How does a protein grip a surface crowded with carboxylates? Acidic side chains are comfortable in water, and a binder that covers them must replace the hydrogen bonds it takes away. Our site, on a regulator of ribonuclease activity B domain-containing protein from Planctomycetota, mixes such groups with hydrophobic patches and a few arginines. Every structure and every change in binding here is computed by a model, and none is measured.

Here is the target: MQFPSDENGDVLRSMFESGMDLTAAYDIDFEHIFPDLQSAERMCERTAPLGHHPELRELNEPDYTRQGFYYEVRVCVRIVPTHADITRLEQELGHLAESCGGQADGWGVLQD

And here is the starting nanobody: EVQLVESGGGLVQAGGSLRLSCVASGITIGMFGMAWYRQPPGNERDWVATISRSITSYADSVKGRFTVSRDNAKNTLYLQMNSLEPEDTATYYCWDRSTSIWGQGTLVTVSS

A model of the two together, with the target as the first chain:
Amino acid sequence: MQFPSDENGDVLRSMFESGMDLTAAYDIDFEHIFPDLQSAERMCERTAPLGHHPELRELNEPDYTRQGFYYEVRVCVRIVPTHADITRLEQELGHLAESCGGQADGWGVLQD
Amino acid sequence: EVQLVESGGGLVQAGGSLRLSCVASGITIGMFGMAWYRQPPGNERDWVATISRSITSYADSVKGRFTVSRDNAKNTLYLQMNSLEPEDTATYYCWDRSTSIWGQGTLVTVSS
Repeated sequence: MQFPSDENGDVLRSMFESGMDLTAAYDIDFEHIFPDLQSAERMCERTAPLGHHPELRELNEPDYTRQGFYYEVRVCVRIVPTHADITRLEQELGHLAESCGGQADGWGVLQD
Repeated sequence: EVQLVESGGGLVQAGGSLRLSCVASGITIGMFGMAWYRQPPGNERDWVATISRSITSYADSVKGRFTVSRDNAKNTLYLQMNSLEPEDTATYYCWDRSTSIWGQGTLVTVSS
């Protein structure tokens, strides 16, 4: 199976090589970071009507707080992880995070 | 199970270089935030460097000498350490933010 030569393609290749069936749907987590609680809450308010499952938590680690980021909103979406759909959704949610004062901070799958 | 396995530690003279690796296996597949920490003998664990989709940051004590990077296709985190000083002597740990899992650590000893 071939994957595009970008960071998302690299992640998808890693998923494939780990034995994941990329024709199946997975719970994909998209992470976003915010400078304050109000900004993170706006992200949750704007993503819930889209049918996504936002989870808000506080960032307490110095690696993020030194950069001015104190909150994280993880948006969980169940999709088949094609490169096109992952990239589109990352961009859409990232733009939404930016409109709330935050920014995208990665995506992936957490398997048991 | 999710596992983080560090390697590349060892004994090096001051002014030397080492490259640490952290291979993630199990369920940490993606572009989630990851960090390097270190624990000097008899001291607390200190943050060293972080890389995520949107953040690359360093503690002031290592800025300009250390470079964090990742290879998403190999699910591997790296720390290139140059111009090593005896004060860099520590056990180095990688850490995955999405799971809050620590690696086992790799010992770096810098002799004067």

Numbering runs sequentially along each chain, with no antibody scheme. Each trial mutates the best nanobody so far, the parent, and is compared with it.

## Trial 1: position 55

We begin in CDR2 with I55F. The isoleucine rests against the target's I33, Y64, Q67 and F69. This mutation is predicted to boost binding, and it enters the parent. The phenylalanine keeps only Y64 and Q67, while the binder's S57 gains a hydrogen bond to Q67. Perhaps a flat ring suits the tyrosine, though the contacts alone don't explain the gain.

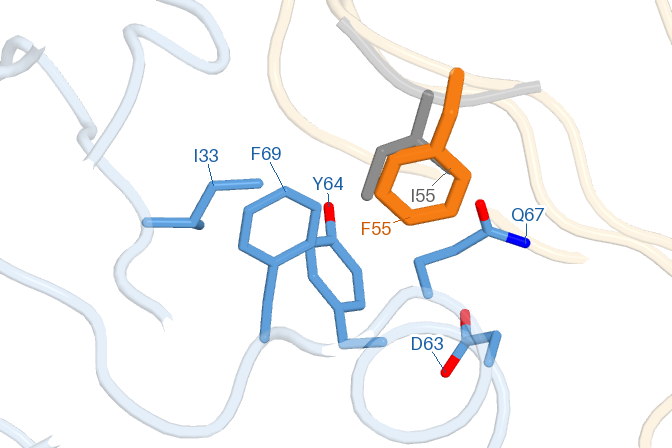
I55F near target I33, Y64, Q67 and F69, with the old side chain gray, the new one orange and target residues blue. Throughout, dashed lines are the polar contacts of just the one model drawn; the text counts only contacts that most of the models share.

## Trial 2: positions 97 and 98

Now CDR3, with R97K+S98R. R97 forms salt bridges with the target's E31 and E72 and hydrogen-bonds to its Y64; S98 only grazes the surface. The pair is predicted to boost binding, so both are kept. K97 preserves the bridges, while R98 reaches target D29 and lies along L110 and R74. That new salt bridge plausibly outweighs repulsion from R74, but neither mutation is tested alone here.

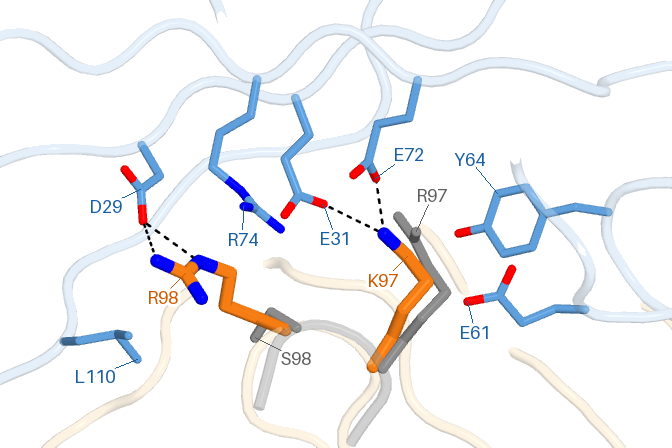
R97K+S98R among target D29, E31, Y64, E72, R74 and L110.

## Trial 3: positions 31 and 52

Next comes M31R+S52A. M31, in CDR1, touches target V11 and pairs backbones with W107; S52 hydrogen-bonds to target D105. The prediction is diminished binding. R31 bridges to target E7 and E90, but the binder's R53 loses E7, so the arginines may compete. Alanine cannot bond to D105, and the neighboring S54 loses hydrogen bonds too.

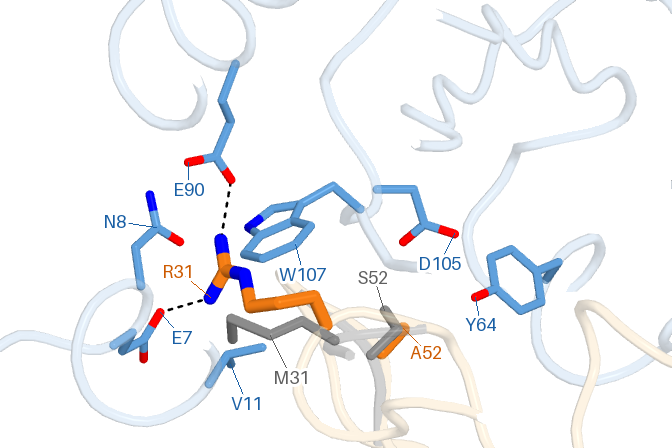
M31R+S52A with target E7, V11, E90, D105 and W107.

## Trial 4: position 52

S52F replaces that same hydroxyl, a partner of target D105, with a ring. Predicted binding diminishes sharply. F52 meets target Y64, but the D105 bond is gone, as are bonds from the binder's S54 to target A104 and D105. The ring probably crowds this polar turn.

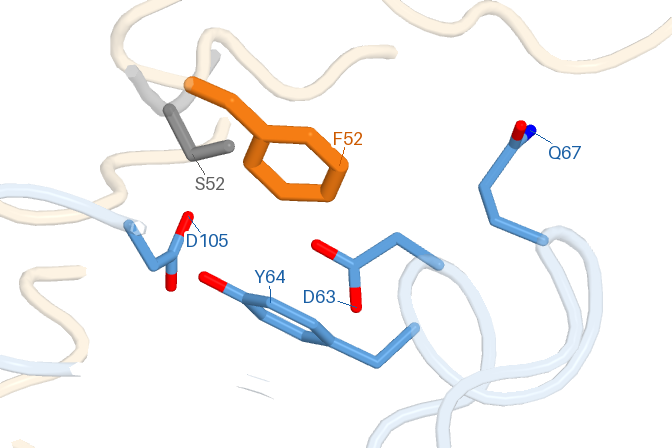
S52F beside target D63, Y64, Q67 and D105.

## Trial 5: position 30

G30D alters a CDR1 glycine that brushes the target's V11, W107 and G108. It is predicted to diminish binding. The aspartate merely skims V11, and the binder's S54 loses bonds to target Q103 and A104. An unpaired acid may be unwelcome here, or the loop may need glycine's flexibility.

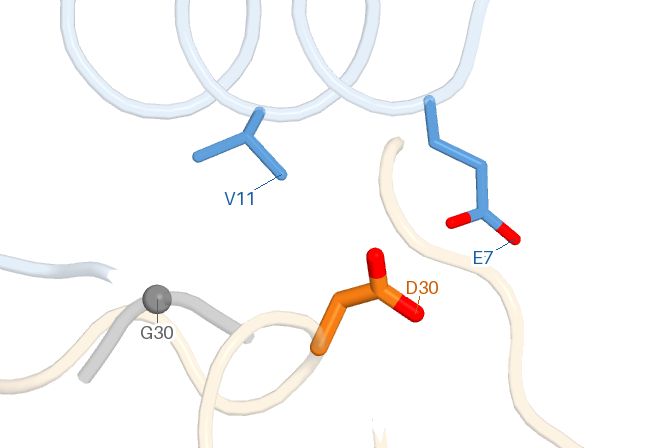
G30D near target E7 and V11, with the old binder laid onto the new pose.

## Trial 6: positions 54 and 55

Consider S54K+F55Y. S54 hydrogen-bonds to the target's Q103, A104 and D105, and F55 lies against its D63, Y64 and Q67. Together the mutations are predicted to diminish binding. Y55 keeps most of the ring's contacts, but K54 simply leans on A104. The lost serine bonds are the likelier cause.

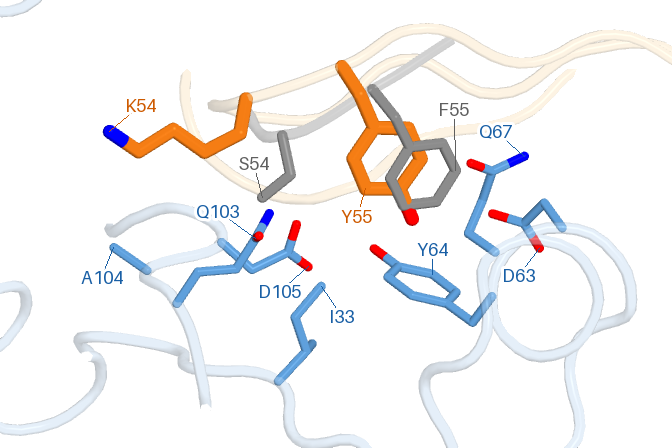
S54K+F55Y facing target D63, Y64, Q67, Q103, A104 and D105.

## Trial 7: position 52

With S52H, the serine bonded to target D105 becomes a polar ring. The model predicts greatly diminished binding. Histidine bonds to both D105 and target D63, yet the binder's T50 loses D63 and S54 loses bonds to A104 and D105. Keeping the hydrogen bond is evidently not enough; size seems to matter too.

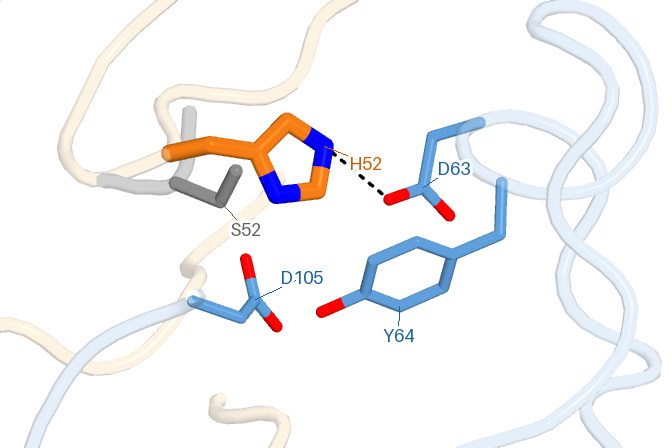
S52H with target D63, Y64 and D105.

## Trial 8: position 28

T28D changes a CDR1 threonine that sits against target M15. Binding is predicted to diminish substantially. D28 hydrogen-bonds to target S14, but the M15 contact disappears, along with the binder's A73 contact to target D10. A charge is probably costly beside this hydrophobic patch on an acidic protein.

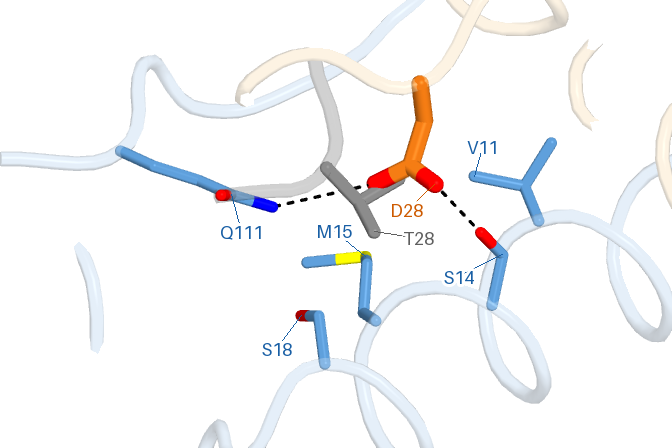
T28D near target V11, S14, M15, S18 and Q111.

## Trial 9: positions 52, 57 and 97

Now take S52G+S57L+K97R. S52 bonds to target D105, S57 lightly touches target D63 and Q67, and K97 bridges to target E31 and E72. This combination is predicted to diminish binding severely. L57 settles against D63 and Q67, and R97 pairs with E72 and D105. However, the binder's G52 and S54 make no hydrogen bond to D105, which may be the main cost.

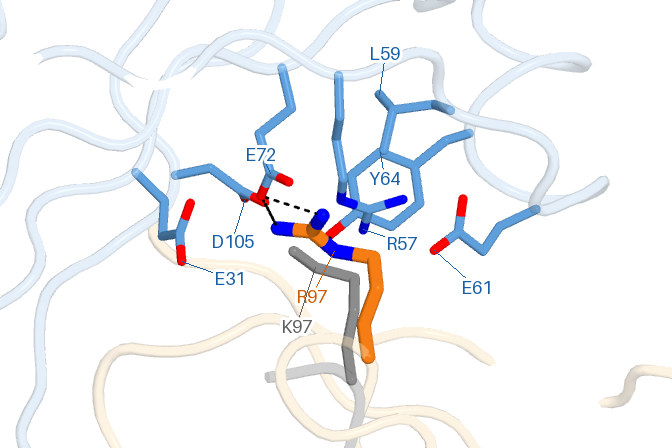
K97R among target E31, R57, E61, Y64, E72 and D105.

## Trial 10: positions 31, 52 and 97

M31N+S52G+K97R involves the methionine on target V11, the serine on D105 and the lysine on E31 and E72. A large drop in binding is predicted. N31 bonds to the backbone of target W107 but leaves V11, G52 has no lasting contact, and R97 bridges to target E61 and E72. The glycine shared with trial 9 is a suspect, though unproven.

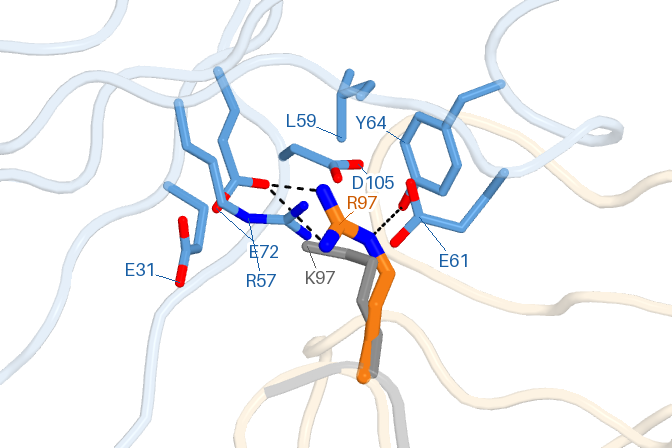
K97R with target E31, E61, Y64, E72 and D105.

## Trial 11: positions 54 and 97

S54M+K97W exchanges the serine bonded to target Q103, A104 and D105, and the lysine paired with target E31 and E72. It is predicted to diminish binding markedly. M54 touches the same partners without hydrogen bonds, and W97 just lies against target E61. Both probably cover acids without compensating for displaced water.

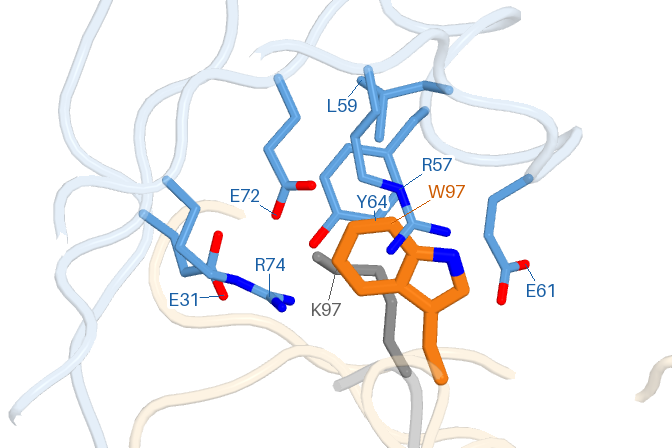
K97W near target E31, E61, Y64 and E72.

## Trial 12: position 98

R98I replaces the arginine that bridges to target D29 and lies along R74 and L110. Predicted binding diminishes. Isoleucine contacts only target E31, and the binder's F32 loses D29. This suggests that the arginine's reach and charge are worth the nearby like charge.

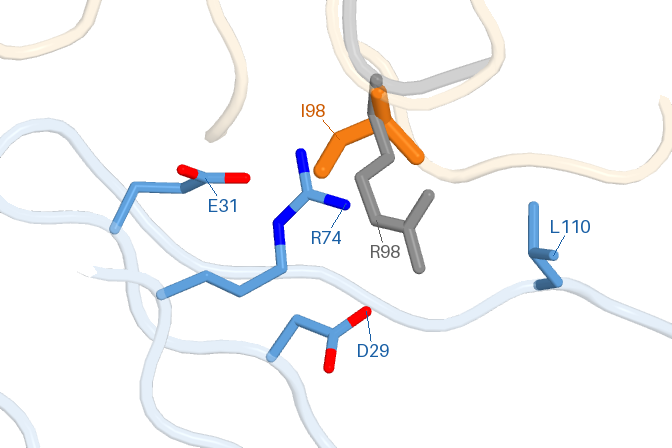
R98I with target D29, E31, R74 and L110.

## Trial 13: position 32

F32N concerns the CDR1 ring spread over the target's D29, E31, W107 and G108. The swap is predicted to diminish binding. Asparagine only brushes W107 and G108, and is probably too small to cover this stretch of sheet.

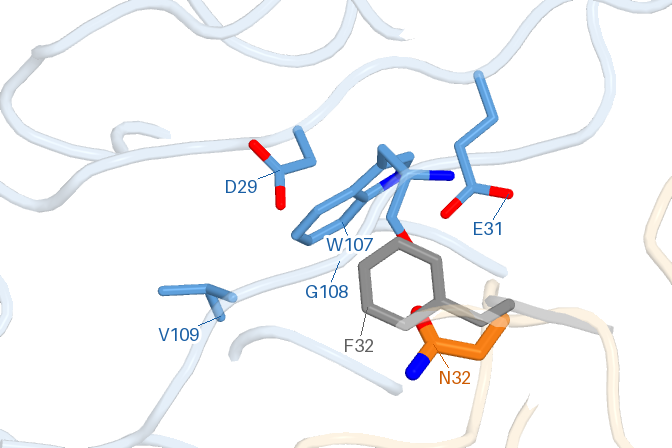
F32N over target D29, E31, W107, G108 and V109.

## Trial 14: positions 29 and 31

In I29Q+M31W, the isoleucine grazes target G108 and V109, while the methionine touches V11 and pairs backbones with W107. Predicted binding is essentially unchanged, and the parent stays. Q29 contacts target M15 and M20 and pairs backbones with V109. W31 keeps its backbone pairing and bonds to target E7, but leaves V11. Gains and losses may cancel.

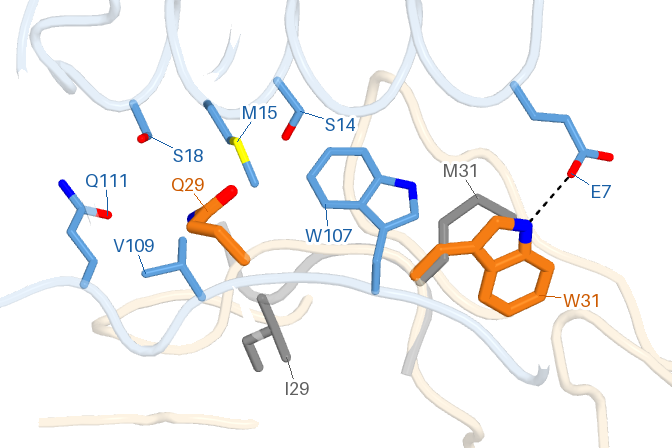
I29Q+M31W near target E7, M15, W107 and V109.

## Trial 15: positions 26 and 32

G26H+F32M changes a glycine with no stable contact and the ring covering target D29, E31, W107 and G108. Here the model predicts diminished binding. H26 pairs backbones with target Q111, but M32 retains only G108. A flexible chain seems a poor substitute for a broad ring.

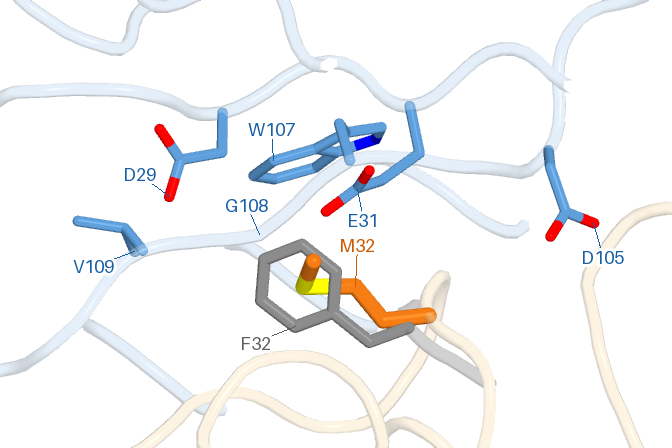
F32M beside target D29, E31, W107 and G108.

## Trial 16: positions 32 and 55

F32N+F55G replaces the ring over target D29, E31, W107 and G108 and the ring against D63, Y64 and Q67. Binding is predicted to diminish. N32 makes only glancing contacts and G55 no lasting ones, and new polar contacts elsewhere apparently cannot compensate. F32N was already unfavorable alone, so the glycine's share is unclear.

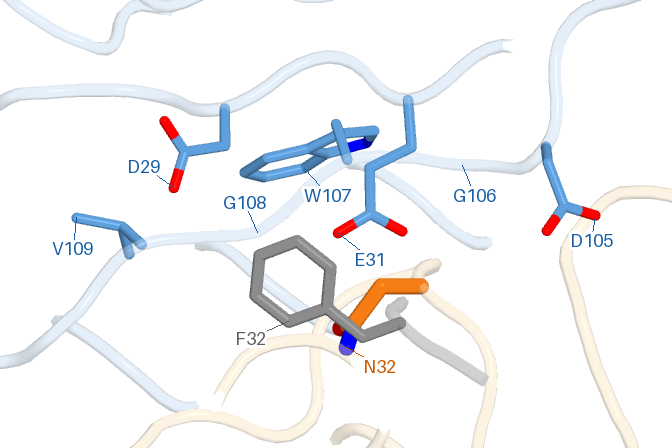
F32N with target D29, E31, D105, W107 and G108.

## Trial 17: positions 53, 55 and 58

R53W+F55Q+Y58T lies entirely in CDR2. R53 bridges to target E7 and E90, F55 contacts D63, Y64 and Q67, and Y58 grazes R66. The trio is predicted to diminish binding strongly. W53 lies against target E90 and A104 through G106 without salt bridges, Q55 and T58 hold nothing steadily, and the binder's S54 loses hydrogen bonds. Any of these losses could contribute.

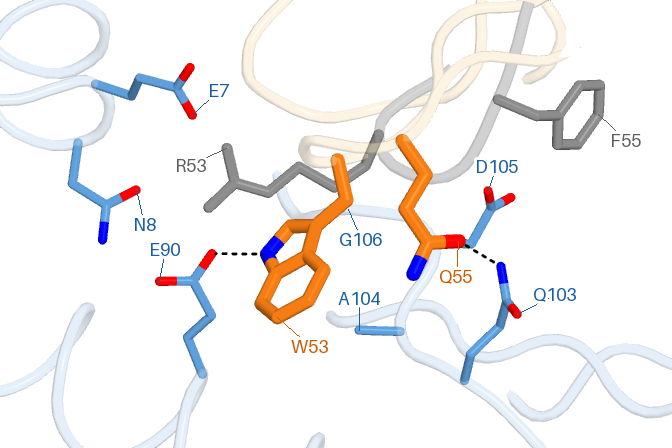
R53W+F55Q with target E7, E90, A104, D105 and G106.

## Trial 18: positions 32 and 97

F32Y+K97R alters the ring on target D29, E31, W107 and G108, and the lysine bridging E31 and E72. Binding gets a predicted boost, and this becomes the parent. Y32 hydrogen-bonds to D29 and the backbone of target G108 and V109, while R97 bridges to target E61 and E72. Either could help. K97R also appeared in trials 9 and 10, so their losses more likely came from its companions.

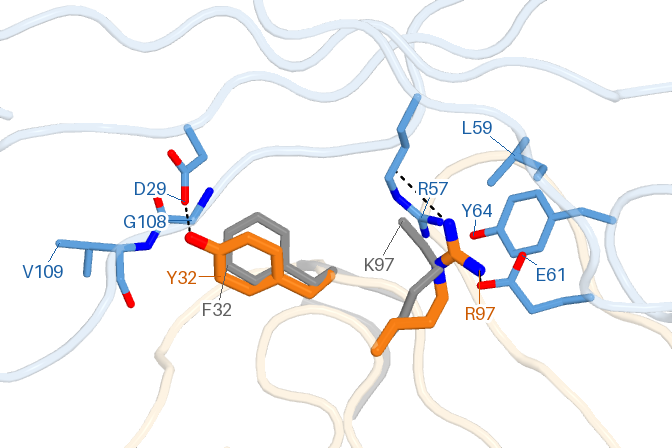
F32Y+K97R among target D29, E61, Y64, G108 and V109.

## Trial 19: positions 31, 32 and 33

Now M31L+Y32F+G33S. M31 touches target E7, V11 and W107; Y32 bonds to D29, G108 and V109; G33 grazes Y64. The set is predicted to boost binding, and we keep it. L31 holds V11 and the backbone pairing with W107. F32 gives up the tyrosine's hydrogen bonds but regains W107, and S33 adds a hydrogen bond to Y64. A closer fit along the loop is plausible, though no mutation can be credited alone.

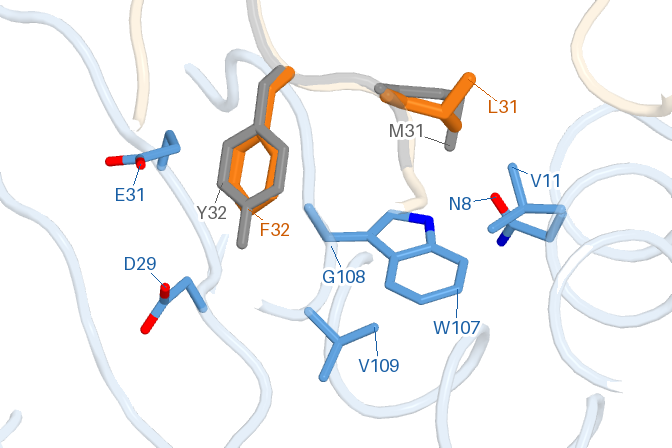
M31L+Y32F near target V11, D29, E31, W107, G108 and V109.

## What the predictions favor

That design is the best overall, with a confidently modelled interface and binding predicted to be far stronger than at the start. It carries M31L+G33S+I55F+S98R, with positions 32 and 97 back at their original residues.

Its sequence is: EVQLVESGGGLVQAGGSLRLSCVASGITIGLFSMAWYRQPPGNERDWVATISRSFTSYADSVKGRFTVSRDNAKNTLYLQMNSLEPEDTATYYCWDRRTSIWGQGTLVTVSS

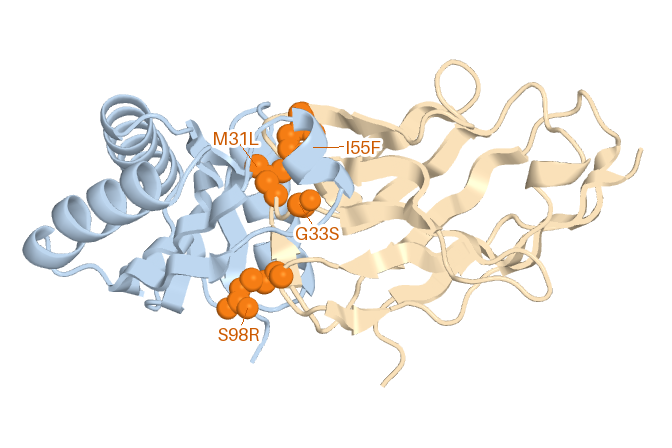
The whole final complex, target pale blue and binder pale orange, with side chains that differ from the start as orange spheres.

So what does this target want? The predictions favor a CDR1 that pairs its backbone with the target's W107, V109 and Q111, with leucine or methionine at binder position 31 against target V11. They favor an aromatic ring at 32 across the sheet, and phenylalanine at 55 beside target Y64, which the serine at 33 also engages.

For the acids, they favor small hydroxyls close in and positive charges further out. The binder's S52 and S54 serve target D105; every design replacing either fared worse. Its R53 meets target E7 and E90, arginine or lysine at 97 faces the acids around E61 and E72, and R98 reaches D29.

The things to avoid are aspartate at binder positions 28 and 30, bulk at 52, loss of the ring at 32, and hydrophobic replacements for the charge-pairing residues. Above all, the predictions favor new contacts that leave their neighbors' hydrogen bonds intact.